Researcher: The target is acyl carrier protein from Pseudomonadota: MMSIIEELQPIFRSVFEDTGLIVTREMSANDVENWDSLNHITLIVEIELHTGLTLTTEDLMNLANVGDFIDMLESKGFIPNGAG
The starting design is a 72-residue minibinder: MSEKLKRFLDSLLEAAEKRYERAIRRRDKAGIIRYRRISRMIEELKSLPDEELVEAILKSAKDREEVLKALQ

Modelled complex:
Amino acid sequence: MMSIIEELQPIFRSVFEDTGLIVTREMSANDVENWDSLNHITLIVEIELHTGLTLTTEDLMNLANVGDFIDMLESKGFIPNGAG
Amino acid sequence: MSEKLKRFLDSLLEAAEKRYERAIRRRDKAGIIRYRRISRMIEELKSLPDEELVEAILKSAKDREEVLKALQ
């Protein structure tokens, strides 16, 4: 069984180029050295491509930590692959 | 849109376009898709009022302090 965090962790590791990164709901740019604006947008795009969702600019508001990303995806109907 | 935010977004767009061009040259199919979408998303963000733009990308990004100082 895989949580949303476990499913997204490879994406975070790839975007931030940190194969040992441990993702938690509380994790934010304060915890990741290279979480700049371009990588923030890249992360959003990679998640969009992974989930098949089409994210709008409204969906991008106030994504302050990983938990906010997860909450936004759940609100859009995303179901983790391992939950099914 | 403030001139400093415009310059910031234009710099991000330029960076994404260079990476897109590199992906084309390397025949990197995933990179082509990625950076095309990134560029389109940056263009969409340019249509937002300044306050919404800040909330959409700068609030959670490491470089927000530098950009926010420039807006002062």
């Amino acid at each position: 069984m895989m949580s949303i965090i476990e499913e997204l962790q490879p994406i975070f590791r790839s975007v931030f180029e940190d194969t040992g990164l441990i993702v938690t709901r509380e994790m934010s740019a304060n915890d990741v050295e290279n979480w700049d604006s371009l990588n923030h947008i890249t992360l959003i795009v990679e998640i969009e491509l992974h989930t098949g969702l089409t994210l709008t600019t409204e969906d991008l508001m106030n994504l302050a930590n990983v938990g906010d990303f997860i909450d936004m995806l759940e609100s859009k109907g995303f179901i983790p692959n391992g939950a099914g | 849109m403030s001139e400093k935010l415009k310059r910031f977004l234009d710099s991000l767009l330029e960076a994404a376009e260079k990476r897109y061009e590199r992906a084309i040259r390397r025949r990197d199919k995933a990179g082509i898709i990625r950076y095309r979408r990134i560029s389109r998303m940056i263009e969409e963000l340019k249509s937002l009022p300044d306050e919404e733009l800040v909330e959409a990308i700068l609030k959670s990004a490491k470089d927000r302090e530098e950009v926010l100082k420039a807006l002062q």
How does it sit?

Modeller: Every structure and outcome here comes from a computer prediction, and none is confirmed by experiment. Binder helix 2 lies along target I41, T42, V45 and E46, while helix 1 meets target S37 and L38. Helix 3 reaches target M61 and N62, and the following loop hydrogen-bonds to target A29, W35 and S37. The best design so far serves as the template for each new one.

Researcher: Take A30->R + M41->A + S60->G. In helix 2, A30 has no stable partner and M41 rests against target I41, I44 and V45. Loop residue S60 hydrogen-bonds to the backbone of target L63 and A64.

Modeller: Predicted binding is improved, and this becomes the template. R30 forms a salt bridge with target E46, A41 and G60 only graze the surface, and binder R34 gains a hydrogen bond to target S14. Smaller side chains may let the binder settle better, but no single mutation can take the credit.

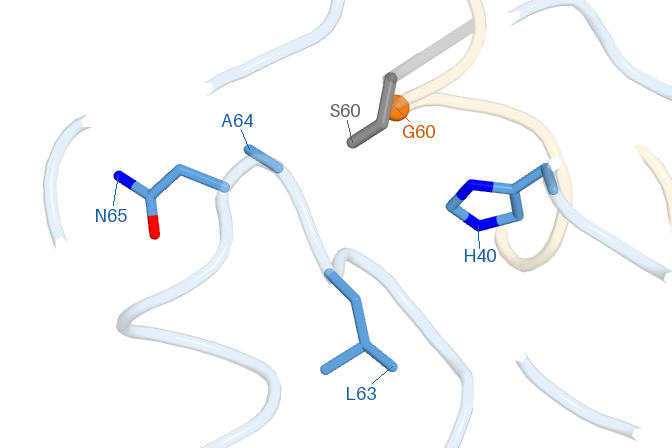
S60->G, with the old side chain in gray, the new residue in orange, and target H40, L63, A64 and N65 in blue. Only one of the repeated predictions is pictured each time, with dashes for its possible hydrogen bonds; the text goes by what most predictions agree on, which may be fewer bonds.

Researcher: What about I57->Y in helix 3? The isoleucine touches target L60, and its backbone hydrogen-bonds to target H40.

Modeller: That design underperforms in silico. Tyrosine contacts target I44 and L60, but the hydrogen bond to H40 goes, as does one between binder A56 and target N62. The ring probably nudges helix 3 out of position.

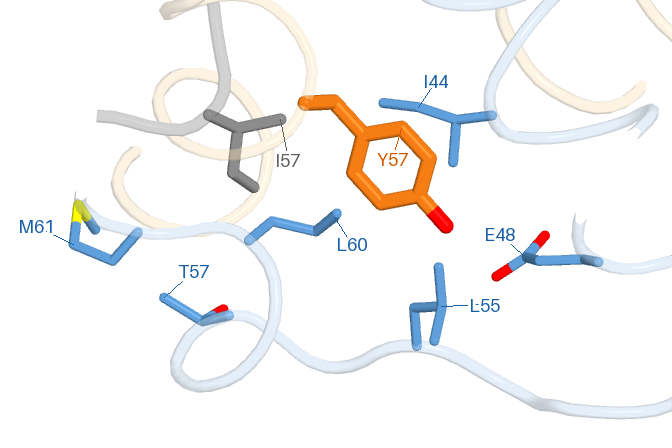
I57->Y beside target I44, T57, L60 and M61.

Researcher: And R37->I in helix 2? The arginine lies across target V45 and L49 and pairs with target E48.

Modeller: Predicted binding is reduced. Isoleucine keeps both hydrophobic contacts but cannot form the salt bridge, which is the likely cost.

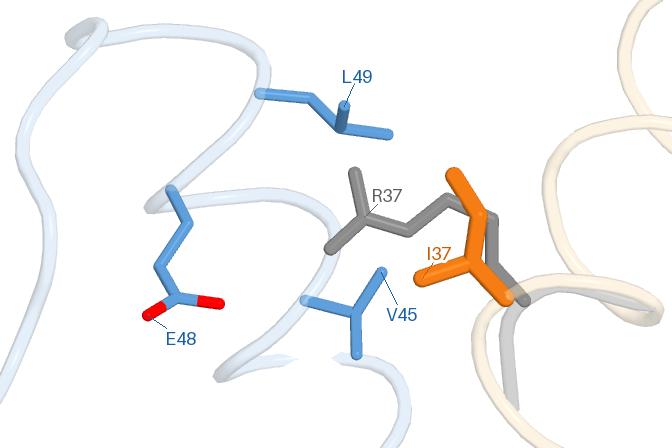
R37->I with target V45, E48 and L49.

Researcher: How does L12->P + I57->T + A61->N fare? L12 in helix 1 touches target S37, I57 meets target H40 and L60, and loop residue A61 nestles against target D36, S37 and H40.

Modeller: It is far less likely to bind, by the model, which finds no reliable placement for it. Proline could disrupt helix 1 and asparagine could crowd the loop, but the three effects cannot be separated.

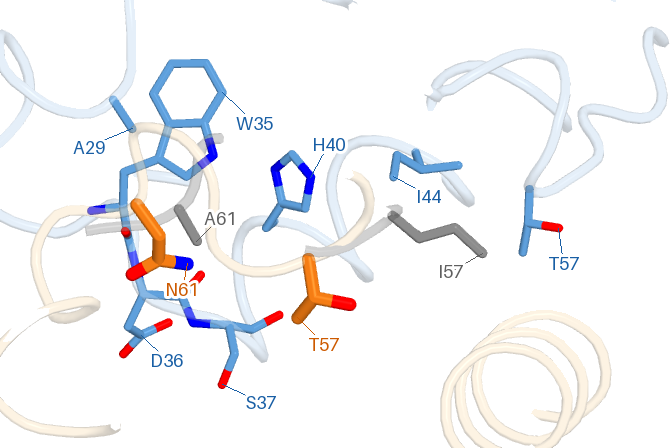
A61->N and I57->T near target D36, S37, H40 and T57.

Researcher: What of I57->V alone, at that same spot by target H40 and L60?

Modeller: Predicted binding is essentially unchanged, so the template keeps isoleucine. Valine preserves both the backbone hydrogen bond and the contact with target L60, suggesting that a compact, branched hydrophobic side chain is enough.

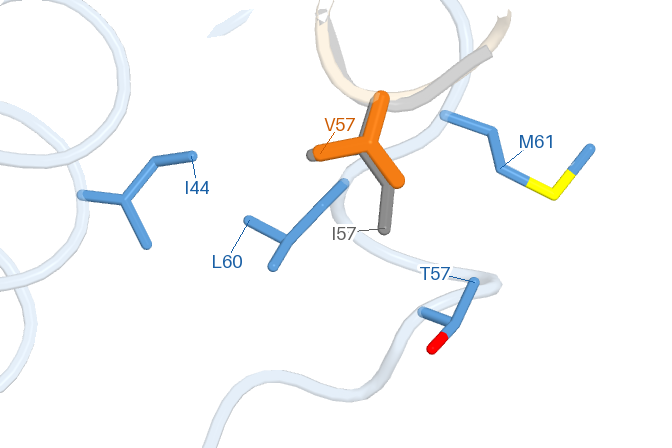
I57->V with target I44, T57, L60 and M61.

Researcher: Consider R34->H + G60->I + K62->Y. R34 in helix 2 engages target S14, T42 and E46. In the loop, G60 sits lightly by target W35 and H40, and K62 hydrogen-bonds to the backbone of target A29 and W35.

Modeller: The modelled interface deteriorates sharply, leaving no trustworthy arrangement to inspect. Histidine lacks arginine's reach and dependable charge, and the bulky loop residues may fit poorly, though any of the three could be responsible.

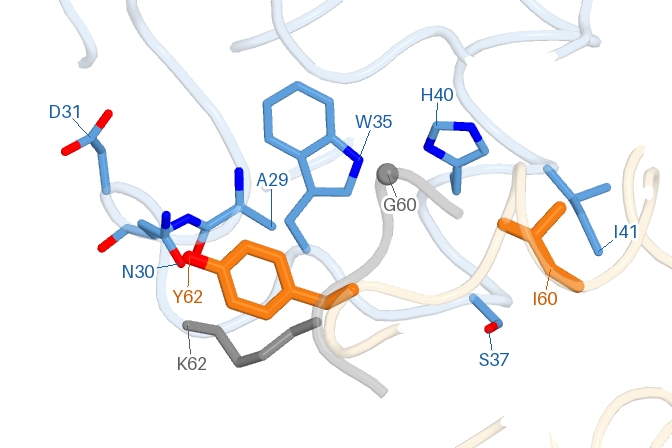
K62->Y and G60->I laid onto the template's pose, near target A29, N30, W35 and H40.

Researcher: And D63->K? This loop aspartate touches target D36 and hydrogen-bonds to both the side chain and backbone of target S37.

Modeller: It is predicted to diminish binding greatly. Lysine finds no lasting partner. A carboxylate can accept hydrogen bonds from a hydroxyl and a backbone amide, whereas lysine's charged amine cannot. That seems to outweigh any attraction to the acidic target D36.

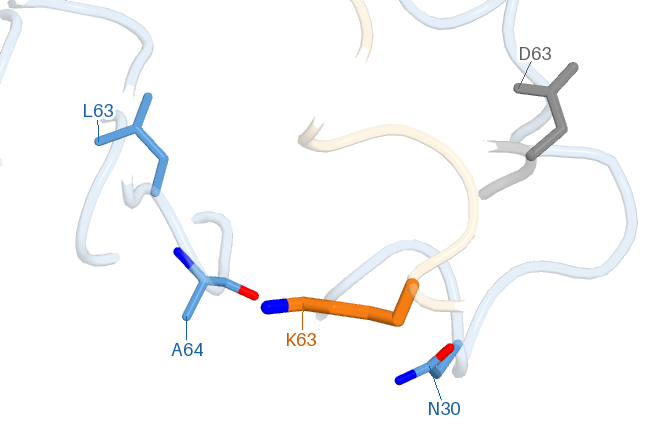
D63->K, with the old binder laid onto the new pose, near target N30, L63 and A64.

Researcher: What happens with A41->Q, where the alanine just brushes target I41 and V45?

Modeller: The design underperforms badly in silico. Glutamine reaches target I41, but helix 3 loses its backbone hydrogen bonds to target H40 and N62. A longer, polar side chain on this hydrophobic patch probably shifts the binder.

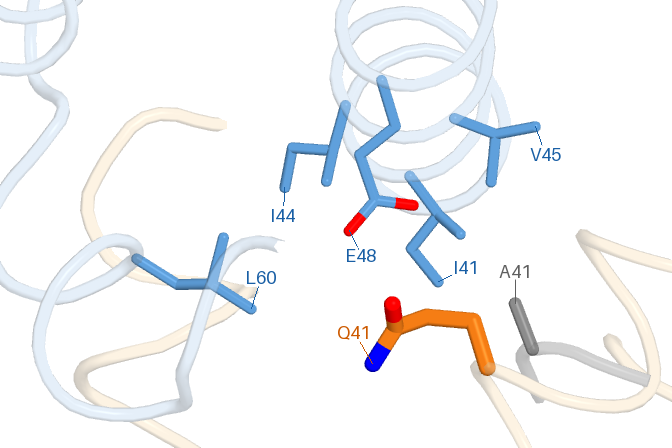
A41->Q facing target I41, I44 and V45.

Researcher: And A15->I in helix 1? That alanine hardly reaches target L38.

Modeller: The modelled interface improves, and the mutation joins the template. Isoleucine rests against target L38, plausibly covering hydrophobic surface that alanine leaves exposed.

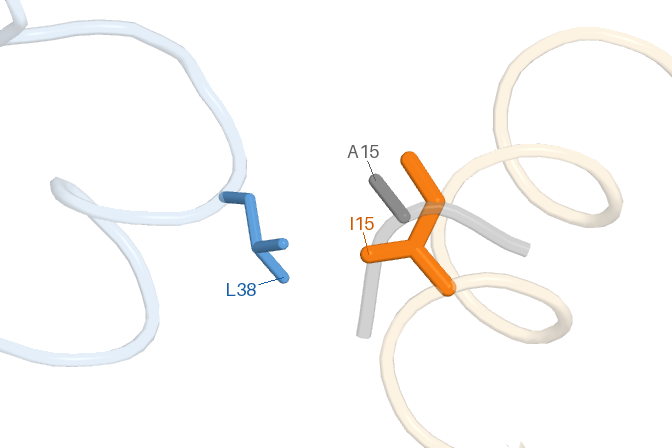
A15->I beside target L38.

Researcher: How about R19->M + R37->N + D63->S? R19 in helix 1 skims target L38, R37 now touches only target V45 and L49, and D63 hydrogen-bonds to target S37.

Modeller: Predicted binding is greatly reduced, and the binder's position becomes uncertain. Removing R37 and D63 is a plausible cause, given the earlier single mutations, but this design isolates neither.

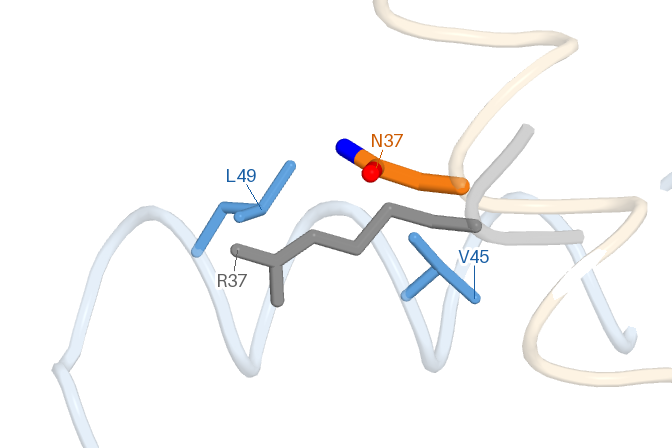
R37->N with target V45 and L49.

Researcher: What does L12->F do? In this template, the leucine only grazes target S37, L38 and I41.

Modeller: By the model, the design is much less likely to bind. Phenylalanine contacts target S37 and L38, while binder L53 and A56 lose touch with target M61. The ring may gain its local contacts by displacing helix 3.

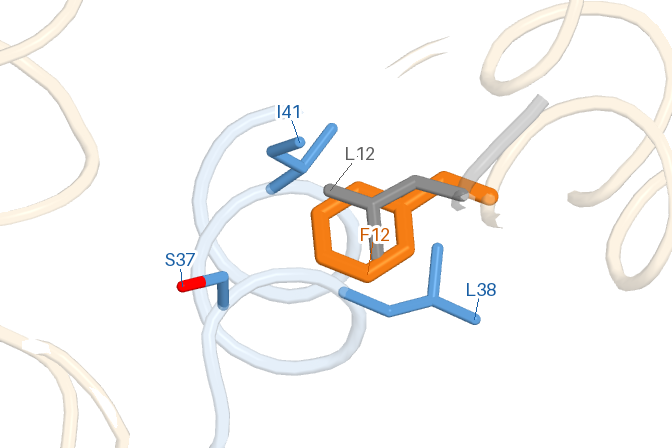
L12->F near target S37, L38 and I41.

Researcher: Take R34->T + I38->F + A41->S, all in helix 2. R34 bonds with target S14 and E46, I38 sits against target T42 and V45, and A41 lies close to target I41.

Modeller: It underperforms by a wide margin in silico, with no dependable binding geometry. Threonine cannot keep the salt bridge, and phenylalanine may crowd the target's helix, but their individual effects are unknown.

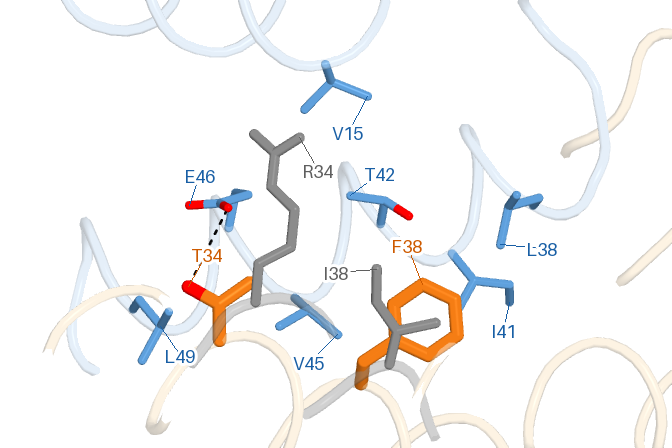
R34->T and I38->F opposite target I41, T42, V45 and E46.

Researcher: And R30->G? In the current template, that arginine has no persistent contact with the target.

Modeller: Predicted binding is strongly reduced. Glycine has no steady partner either, so the contacts do not explain this. Its flexibility might destabilize helix 2, or the positive charge near target E46 might matter.

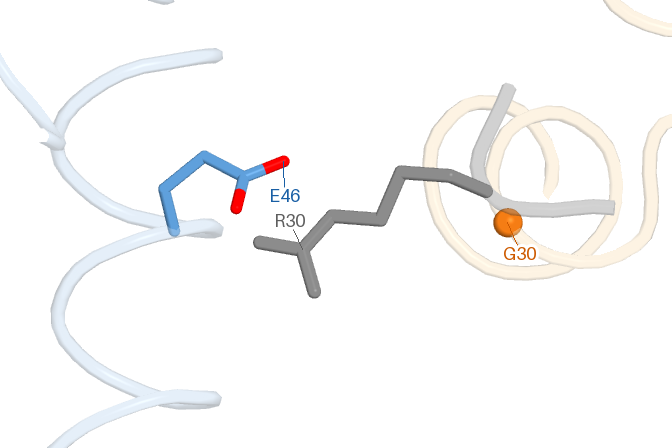
R30->G near target E46.

Researcher: What about I38->V, where isoleucine meets target T42 and V45?

Modeller: This design outperforms the template in silico and replaces it. Valine keeps both contacts, and binder I42 now reaches target I41. Trimming one carbon probably lets the helices fit more closely.

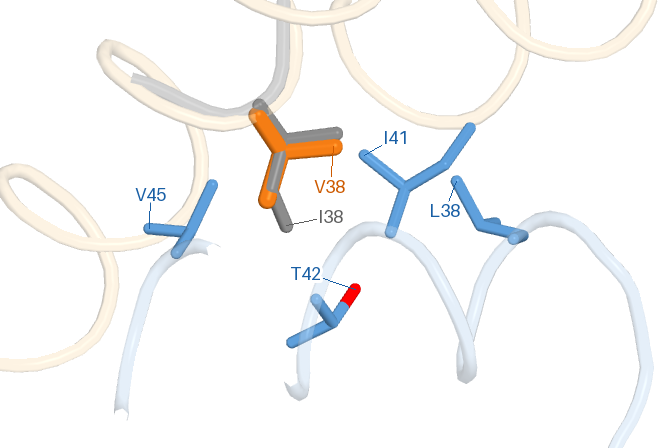
I38->V with target L38, I41, T42 and V45.

Researcher: Consider L12->F + R37->M + G60->F. L12 skims target S37 and L38, R37 covers target V45 and L49, and G60 lightly touches target W35 and H40.

Modeller: Together they are predicted to diminish binding. F60 spreads over target W35, H40, L63, A64 and N65, and F12 meets target S37 and L38, but M37 keeps only target L49. Since L12->F is unfavorable alone in an earlier template, F60 need not be at fault.

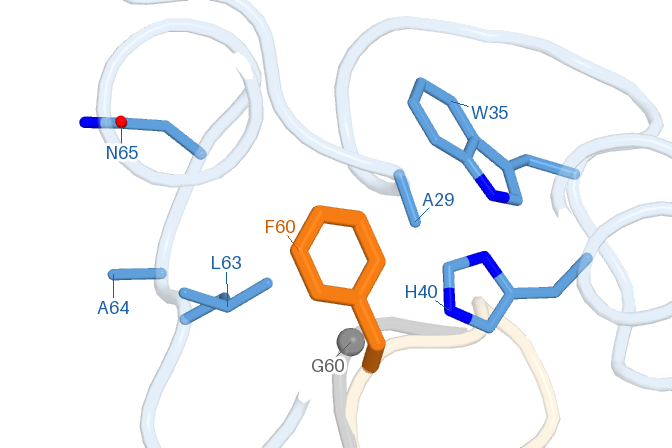
G60->F among target W35, H40, L63, A64 and N65.

Researcher: And R19->H + R37->K + L58->Y? R19 brushes target L38, R37 lies on target V45 and L49, and L58 in helix 3 contacts target S37 and I41.

Modeller: The modelled interface deteriorates severely. H19 and K37 keep similar contacts, whereas Y58 loses target I41 and scarcely meets target S37. Helix 3 also loses contacts with target M61. Tyrosine is a reasonable suspect, though it is not isolated here.

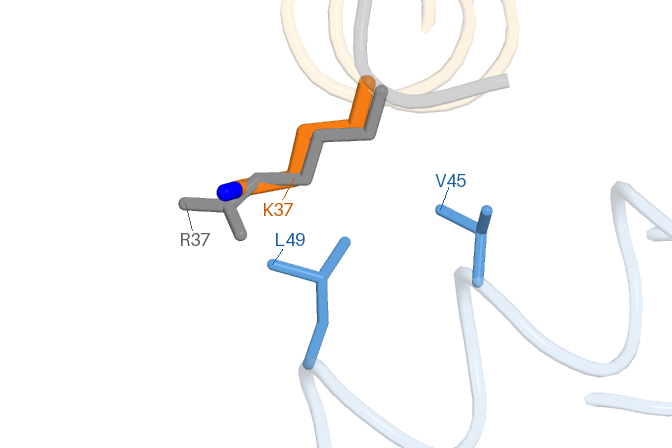
R37->K beside target V45 and L49.

Researcher: Which design comes out best overall?

Modeller: The one carrying A15->I + A30->R + I38->V + M41->A + S60->G. By the model, it is far more likely to bind than the starting design, and its interface is confidently predicted.
Its sequence is: MSEKLKRFLDSLLEIAEKRYERAIRRRDKRGIIRYRRVSRAIEELKSLPDEELVEAILKGAKDREEVLKALQ

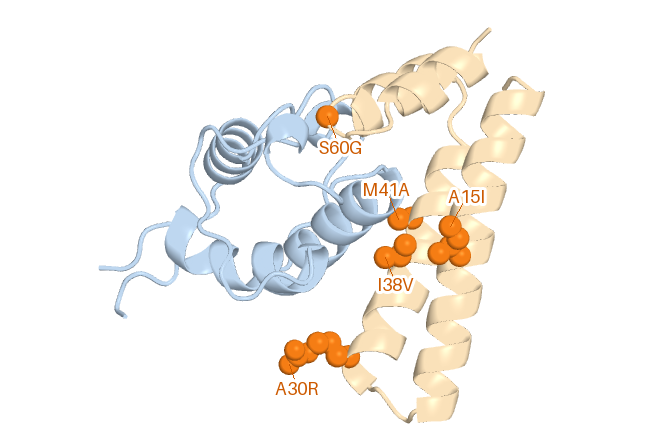
The final complex, with the target in pale blue, the binder in pale orange, and side chains that differ from the start as orange spheres.

Researcher: So what does this target want from a binder?

Modeller: The predictions favor closely fitted aliphatic side chains on its hydrophobic surface: binder I15 on target L38, binder V38 on target T42 and V45, and binder I42, L45 and L58 around target I41. Binder position 57 takes isoleucine or valine against target L60, and position 41 does best in designs with alanine.

They also favor specific polar anchors. Binder R34 engages target S14 and E46, binder D63 hydrogen-bonds to target S37, and the backbones of binder A56, I57 and K62 bond to target N62, H40 and W35, respectively. Arginine is preferred at binder positions 30 and 37, even though neither holds a salt bridge in the final model.

The predictions argue against aromatic rings at binder positions 12 and 57, glutamine at 41, glycine at 30 and a charge reversal at 63. Extra bulk appears to help where it fills a gap without disturbing the contacts of helix 3.